The target is the organic solvent tolerance-like N-terminal domain-containing protein from an unclassified Asticcacaulis.

Target sequence: MTIILAALLSLTACKPAQTVTHPSAQADASSATAPNLTAPSLAAQKPAAKTFVINELNDDDGDIMGCTTMLTRASGGRDIFREDGVDSGAKGFLRIDGKLMRVDLTGISRDNDSTGTRLFSDATGRLTVKEAYVVGAAHQESDSVEMTGNLTVTWDGVTQSVAFAGGTAC

Starting minibinder sequence: NLLIVSVEEYIKLMEKYFHFFYDHYMRRFPSGEDLEEELRYMFRMQVKFFQRRYGIDFEGSDDEAFELFKEFYEEWERNQ

Co-folded model of the target and the binder:
């Protein structure tokens, strides 16, 4: 049995440089605050943004044979993302607008010992999932580790981000 | 080809993974929802994990096994 903890924790991380971001404080008292007095034209009206729903997975979703990652929304609930495996060849599963989707791990990037990013894509590139994670508590007795973070899901050019919690058990 | 074990042996195996599944499904779940339904979900996910990962299942009824699982959960909660 392979302990995932060793793989996640053995990275001596480079600290990314912190960049100081100035708020763009445009505090000029410009009269540009006066909106035009005419009703907005149809051309000024924003079209409704296209969106999609990330559903909870069904109990049997995911053909998982190896180390298992299970993620819920950070607010709780049932799984929204499941992974089979932890390395090259790993797969992920999620539901978009009710349809079960499979993605494959395409990249891993580690920031430091406890944080990193896993990138997933379907075969077409229309669906991508960026999993930005922070490693939490480890449980040696179950060969498992907790994790939190954000999933950034892009489907057909539209992007959503979902805070998650969960972990990986082997 | 599942290896079938007694319910008591199965629950002992579940104890090893209980902290992980509890942290995953129950710690973030606020009271005021149907606790028994969430415990059934947690139980089902553990069962599926052991079937898929280790090729094991238990003898006897799901309801009997779930009642023993609930007894373990209540004891574990008291000791938090």
């Amino acid at each position: 049995m392979t302990i995932i903890l060793a793989a996640l924790l053995s990275l001596t991380a480079c600290k990314p440089a912190q960049t100081v971001t100035h708020p763009s404080a445009q505090a000029d008292a410009s009269s540009a605050t006066a909106p035009n007095l005419t009703a907005p034209s149809l051309a000024a009206q924003k079209p409704a943004a296209k969106t999609f729903v990330i559903n909870e997975l069904n109990d049997d979703d995911g053909d998982i044979m190896g180390c298992t990652t299970m993620l819920t929304r950070a607010s709780g609930g049932r799984d929204i993302f499941r992974e089979d495996g932890v390395d090259s060849g790993a797969k992920g599963f999620l539901r978009i607008d009710g349809k079960l989707m499979r993605v494959d791990l395409t990249g891993i990037s580690r920031d430091n010992d406890s944080t990193g990013t896993r990138l997933f894509s379907d075969a077409t590139g229309r669906l991508t999932v960026k999993e930005a994670y922070v490693v939490g508590a480890a449980h040696q007795e179950s060969d498992s580790v907790e994790m939190t973070g954000n999933l950034t899901v892009t489907w057909d050019g539209v992007t959503q981000s979902v805070a998650f919690a969960g972990g990986t058990a082997c | 080809n599942l290896l079938i074990v007694s319910v008591e042996e199965y629950i002992k195996l579940m104890e090893k993974y209980f902290h992980f599944f509890y942290d995953h499904y129950m710690r973030r779940f606020p009271s005021g929802e149907d606790l028994e339904e969430e415990l059934r979900y947690m139980f089902r996910m553990q069962v599926k994990f052991f079937q898929r990962r280790y090729g094991i299942d238990f003898e006897g009824s799901d309801d009997e096994a779930f009642e023993l699982f609930k007894e373990f959960y209540e004891e574990w909660e008291r000791n938090q």

All structures and binding effects here are computed rather than measured, and may be mistaken.

The first step changes the binder with H24W, Y41F and R52T. H24, in helix 1, lies against the target's M70, L71 and G166 and hydrogen-bonds to D79. In helix 2, Y41 rests on R78 and hydrogen-bonds to R82, while R52 only grazes the loop around D60. With these changes, the binder is predicted to bind far worse. It cannot be placed reliably on the target. Extra bulk at 24 or the missing hydroxyl at 41 could be responsible, but the effects cannot be separated.

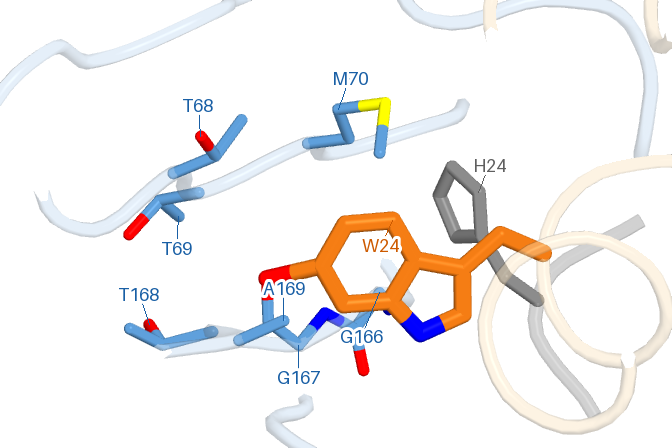
H24W near target M70 and G166, with the old side chain gray, the new one orange and target residues blue. Only one of the repeated predictions is pictured each time, with dashes for its possible hydrogen bonds; a bond that most other predictions lack is treated as absent in the text.

Next come Y17A, R28G and Y54K. Binder Y17 touches target S142, R28 hydrogen-bonds to T72 and leans on A165, and Y54 hydrogen-bonds to the C170 backbone. For predicted binding, the combination is severely detrimental. No dependable arrangement emerges. Several contacts are at risk together, and glycine may also weaken helix 1.

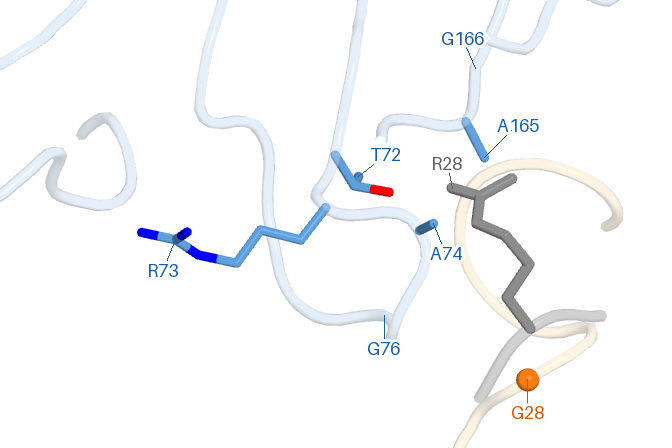
R28G near target T72 and A165.

Y17R, D23R and R28S revisit two of those positions and add D23, which hydrogen-bonds to target H139 but sits near the like-charged E146. These changes roughly preserve predicted binding, and the starting design remains the current lead. The binder shifts: R17 keeps S142 and pairs with target D143, while R23 forms salt bridges with E141 and E146. S28 loses hold of the target, and binder R27 takes over the bond to T72. Better charge matching may offset the losses.

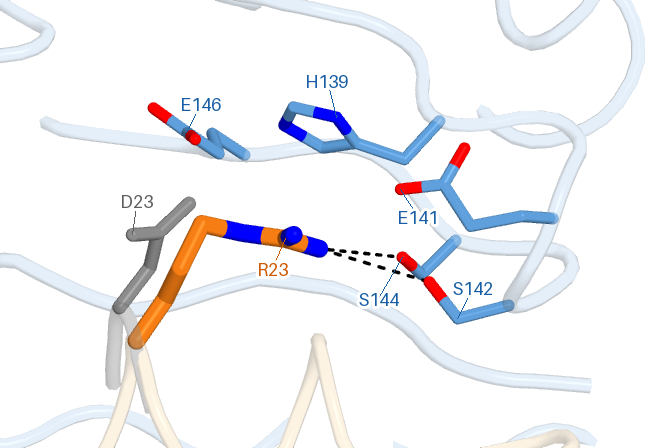
D23R among target H139, E141 and E146.

F49W enlarges a helix 2 ring that rests on the target's strand residues T68 and A169. With it in place, the binder is expected to bind worse. W49 keeps both neighbors, hydrogen-bonds to T68 and reaches C170, but binder H19 leaves H139 and H24 leaves G166. The larger ring may nudge helix 1 out of position.

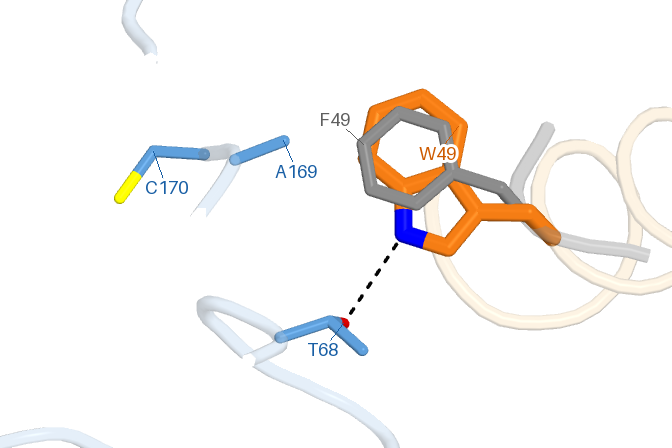
F49W beside target T68, A169 and C170.

F20Y adds a hydroxyl to a helix 1 ring lying across target M70, S144 and the G167 to A169 strand. In the prediction, the change is detrimental. Y20 retains those contacts and gains a hydrogen bond to the G167 backbone, so the contacts alone do not explain the loss. Perhaps the bond fails to repay the cost of taking the hydroxyl out of water.

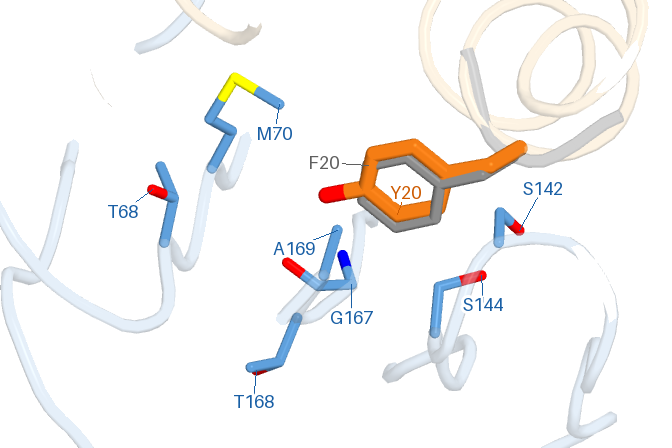
F20Y near target M70, S144 and G167 to A169.

F49L puts a smaller, branched side chain at the position over target T68 and A169. This change loosens predicted binding. The binder's placement becomes uncertain. Taken with the tryptophan result, this suggests that the site suits phenylalanine's size and flat shape.

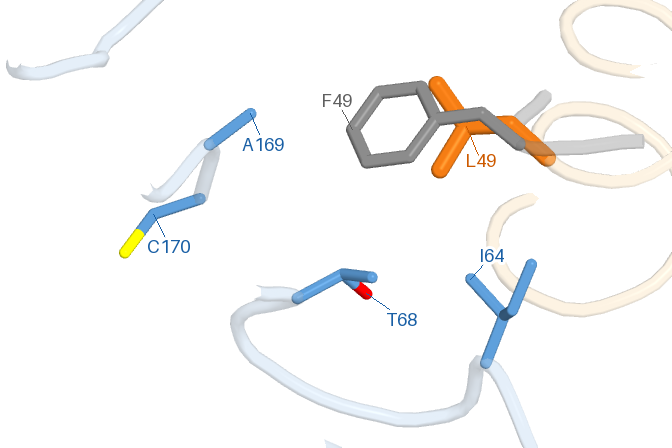
F49L near target I64, T68 and A169.

M45D replaces a helix 2 methionine that lies against target D59. The resulting binder is computed to bind far worse. Its position is unresolved, but repulsion is a likely cause, since the change sets a negative charge beside another in an already acidic loop.

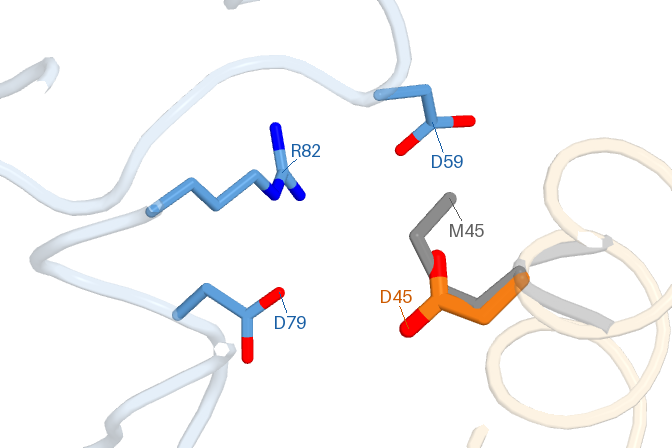
M45D laid onto the earlier design's pose, near target D59, D79 and R82.

Y41Q alters only the tyrosine that meets target R78 and R82. For expected binding, the change is harmful. No reliable complex results. Glutamine can form hydrogen bonds, but it probably lacks the reach and broad face that tyrosine offers these arginines.

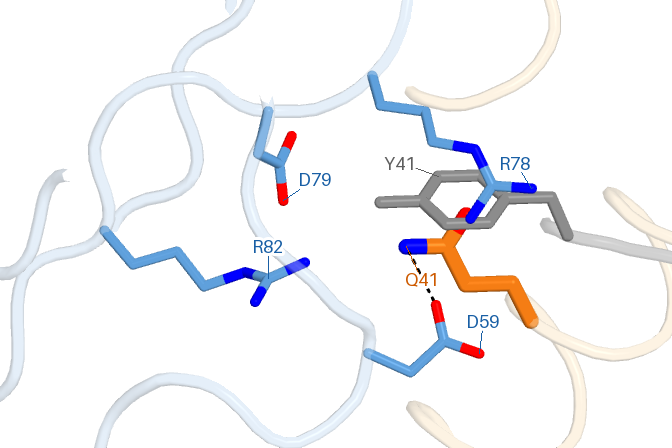
Y41Q near target R78 and R82.

The next step combines F20R, Y41F and K48P. Binder F20 covers the patch around target M70, Y41 engages R78 and R82, and K48 touches D59 and forms a salt bridge with D60. Together the changes sharply loosen predicted binding. The binder finds no settled position. Each is suspect: a charge on a largely nonpolar patch, a lost hydroxyl, and a proline inside a helix.

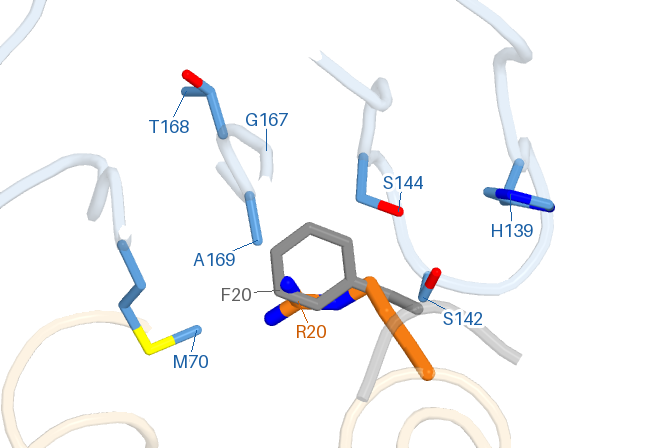
F20R near target M70, H139 and G167 to A169.

Y41A trims the side chain facing target R78 and R82 to a methyl group. With alanine here, the binder is predicted to bind worse. The docking is again uncertain, plausibly because both the ring and its hydrogen bond are gone.

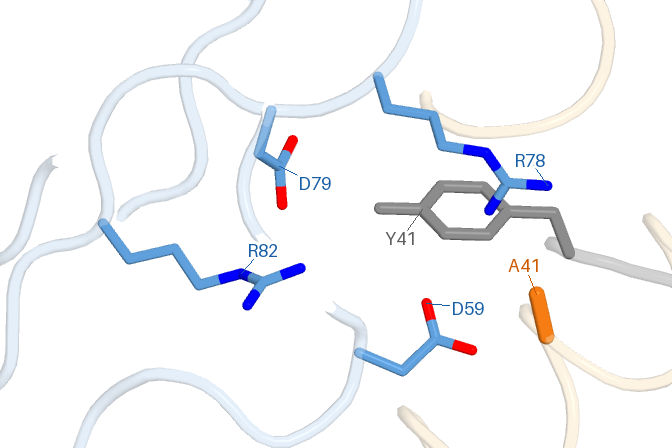
Y41A near target D59, R78 and R82.

H19Q swaps a helix 1 histidine that touches target H139. For modelled binding, the change is about neutral, and it is not carried forward. Q19 touches H139 too, suggesting that this contact does not require a ring.

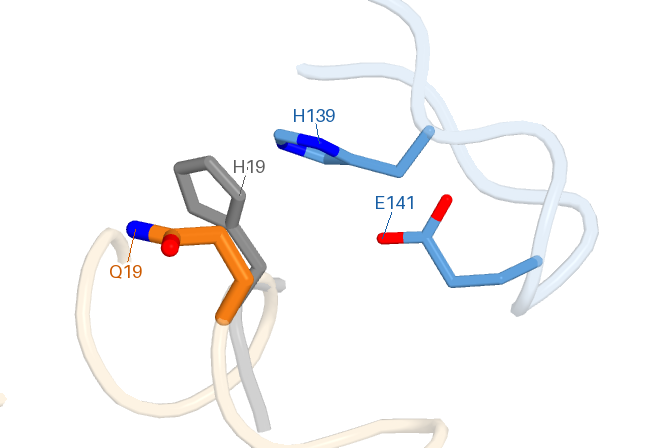
H19Q beside target H139 and E141.

Y41N places a short amide where tyrosine meets target R78 and R82. It greatly weakens predicted binding. There is no trustworthy pose to inspect. Like glutamine and alanine, asparagine cannot stand in for the ring, and its poor fit in helices may add to the cost.

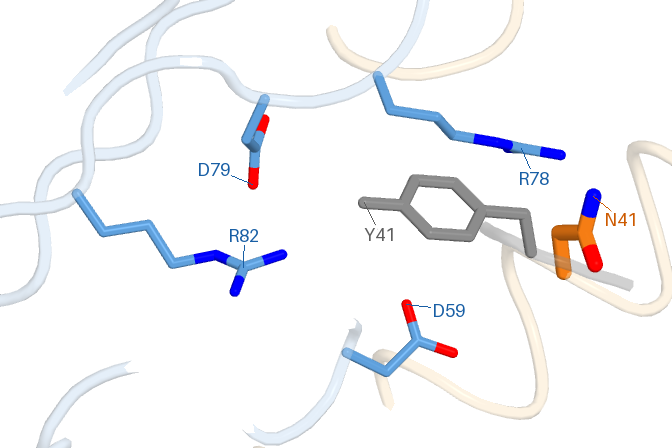
Y41N near target R78, D79 and R82.

F20L keeps a hydrophobic side chain over target M70 and the G167 to A169 strand. With leucine there, the binder is expected to bind worse. Its position is poorly defined. Hydrophobicity alone seems insufficient, perhaps because a flat ring better covers the backbone that G167 leaves exposed.

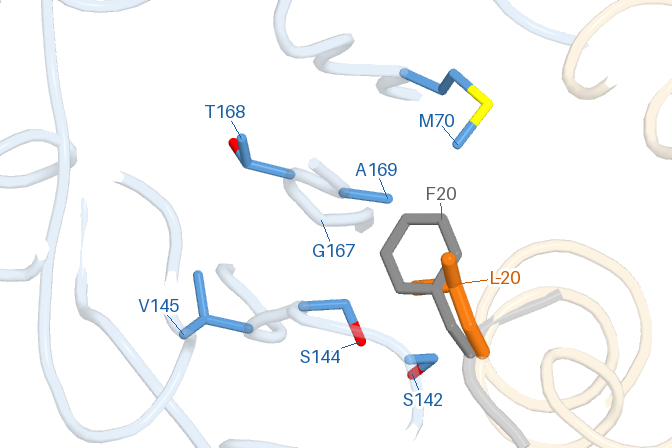
F20L near target M70, G167 and A169.

K16E, E38L and Y41F arrive together. Binder K16 skims target E141 and S142, E38 forms a salt bridge with R78, and Y41 contacts R78 and R82. For computed binding, the set is strongly detrimental. No clear docking survives. The changes put an acid near E141 and strip polar partners from the arginines. Every combination containing Y41F has fared badly, but that change is never tested alone.

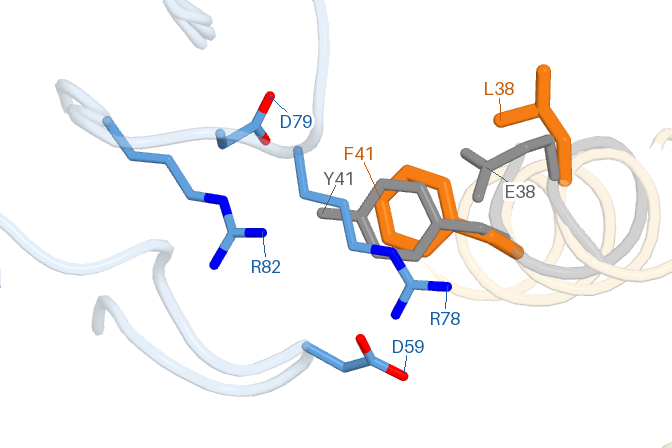
Y41F and E38L laid onto the earlier design's pose, near target R78 and R82.

V47R changes a helix 2 residue with no steady contact with the target. It tightens predicted binding, and this variant becomes the current lead. R47 makes no lasting contact either, although binder K16 now rests against target E141. The contacts do not readily explain the gain; arginine may favor the helix or complement the target's negative charge from a distance.

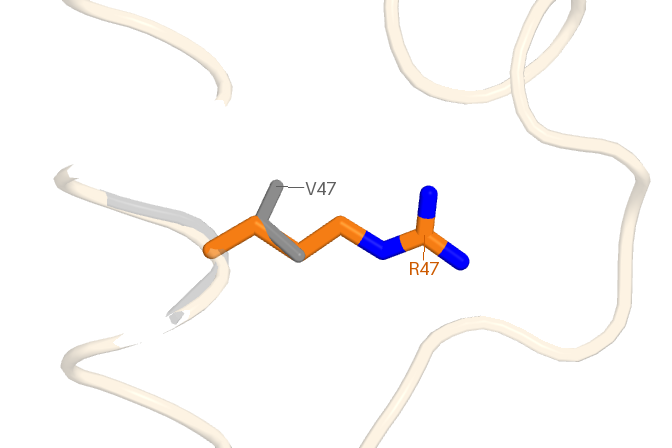
V47R, with no target residue close enough to be drawn.

On that lead come H24Q, P30R and M45L. Binder H24 began against target M70, L71, G166 and D79, the loop residue P30 just brushes G77, and M45 touches D59. With these in place, the binder is predicted to bind better, and all three join V47R in the current lead. Q24 contacts E146, R30 lies along G76 and G77 and forms a salt bridge with E56, and L45 touches D59, M70 and R82. Binder Y41 gains contacts with L57 and N58, while F20 loses H139 and S144, and D23 loses its bond to H139. The new charge pair and a snugger helix 2 are plausible reasons, though no single change can take the credit.

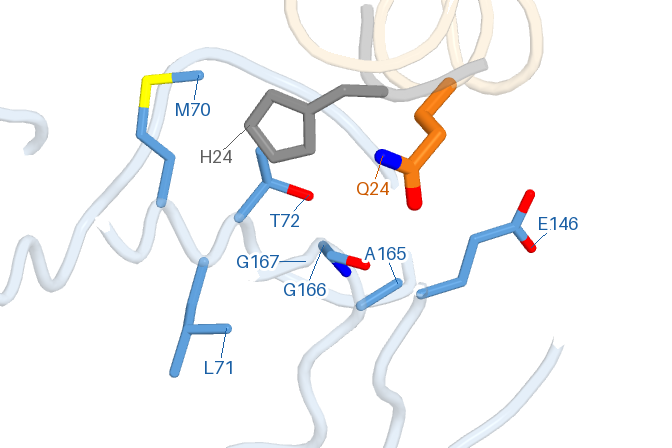
H24Q near target M70, E146 and G166.

W76L replaces a helix 3 tryptophan that has no regular contact with the target. For predicted binding, the change is beneficial, and it enters the current lead. L76 also stays clear of the target, so contacts offer no explanation. The effect may work through the binder's own fold.

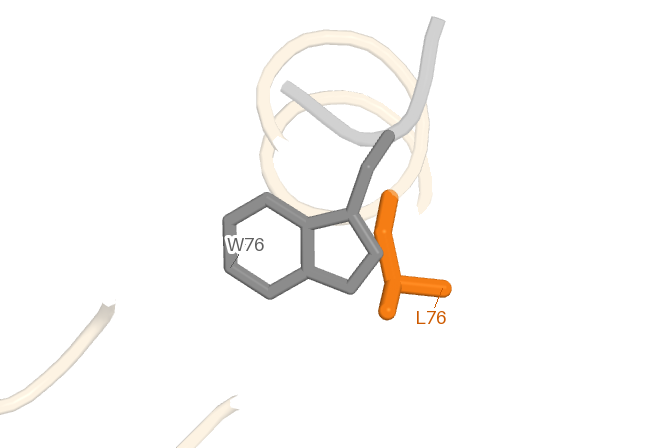
W76L, with no target residue near enough to be shown.

Y17I replaces the helix 1 tyrosine that touches target S142. Built into the current lead, it greatly loosens predicted binding and is dropped. I17 no longer meets S142 and only grazes target L11. Binder H19 moves from H139 to E141, and R30 leaves G77, although F20 and Q24 gain contacts. Arginine was tolerated here alongside other changes, so reach or polarity may matter more than the ring itself.

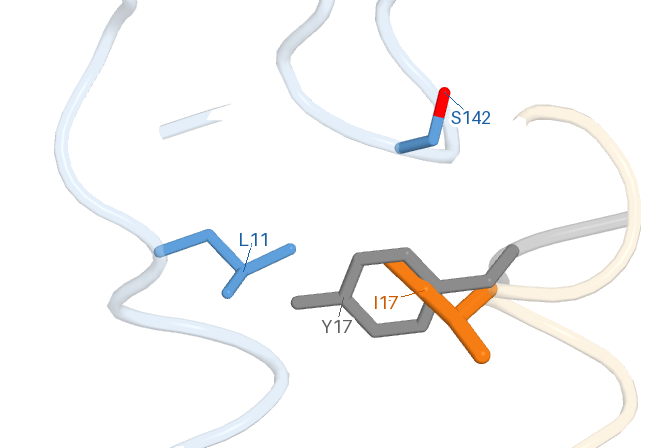
Y17I with the old binder laid onto the new pose, showing target L11 and S142.

The best design overall carries H24Q, P30R, M45L, V47R and W76L. It is predicted to bind far better than the start, with a confidently modelled interface.

Final sequence: NLLIVSVEEYIKLMEKYFHFFYDQYMRRFRSGEDLEEELRYMFRLQRKFFQRRYGIDFEGSDDEAFELFKEFYEELERNQ

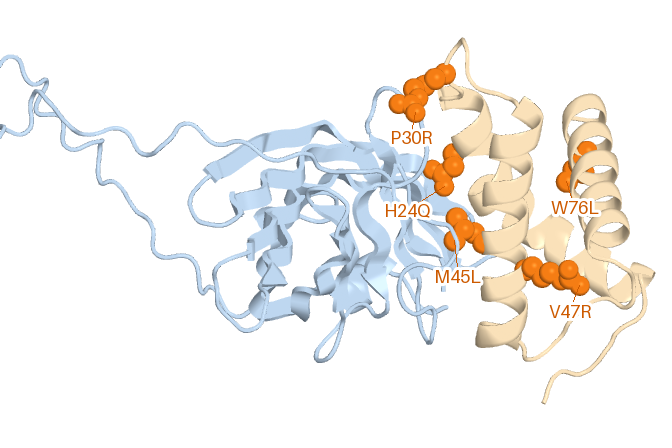
The whole final complex, with the target pale blue, the binder pale orange and side chains that differ from the start as orange spheres.

The predictions favor a binder that covers the target's strands with phenylalanine: F20 over M70 and G167 to A169, and F49 by T68 and I64. They favor tyrosine at 41, between the L57 to D59 loop and R78 and R82, and a long side chain with a polar end at 17, beside S142. Position 45 suits an uncharged, hydrophobic residue near D59 and M70.

Around this core, the favored design matches charges, with binder R27 facing target E146, R30 facing E56, R44 facing D59 and E38 facing R78, though these pairs were not tested singly. Glutamine is accommodated at 19 and, with accompanying changes, at 24. Away from the interface, the predictions prefer arginine at 47 and leucine at 76. They argue against an acid at 45, isoleucine at 17, a smaller residue at 41, and either shrinking or enlarging the rings at 20 and 49, even when doing so adds a hydrogen bond.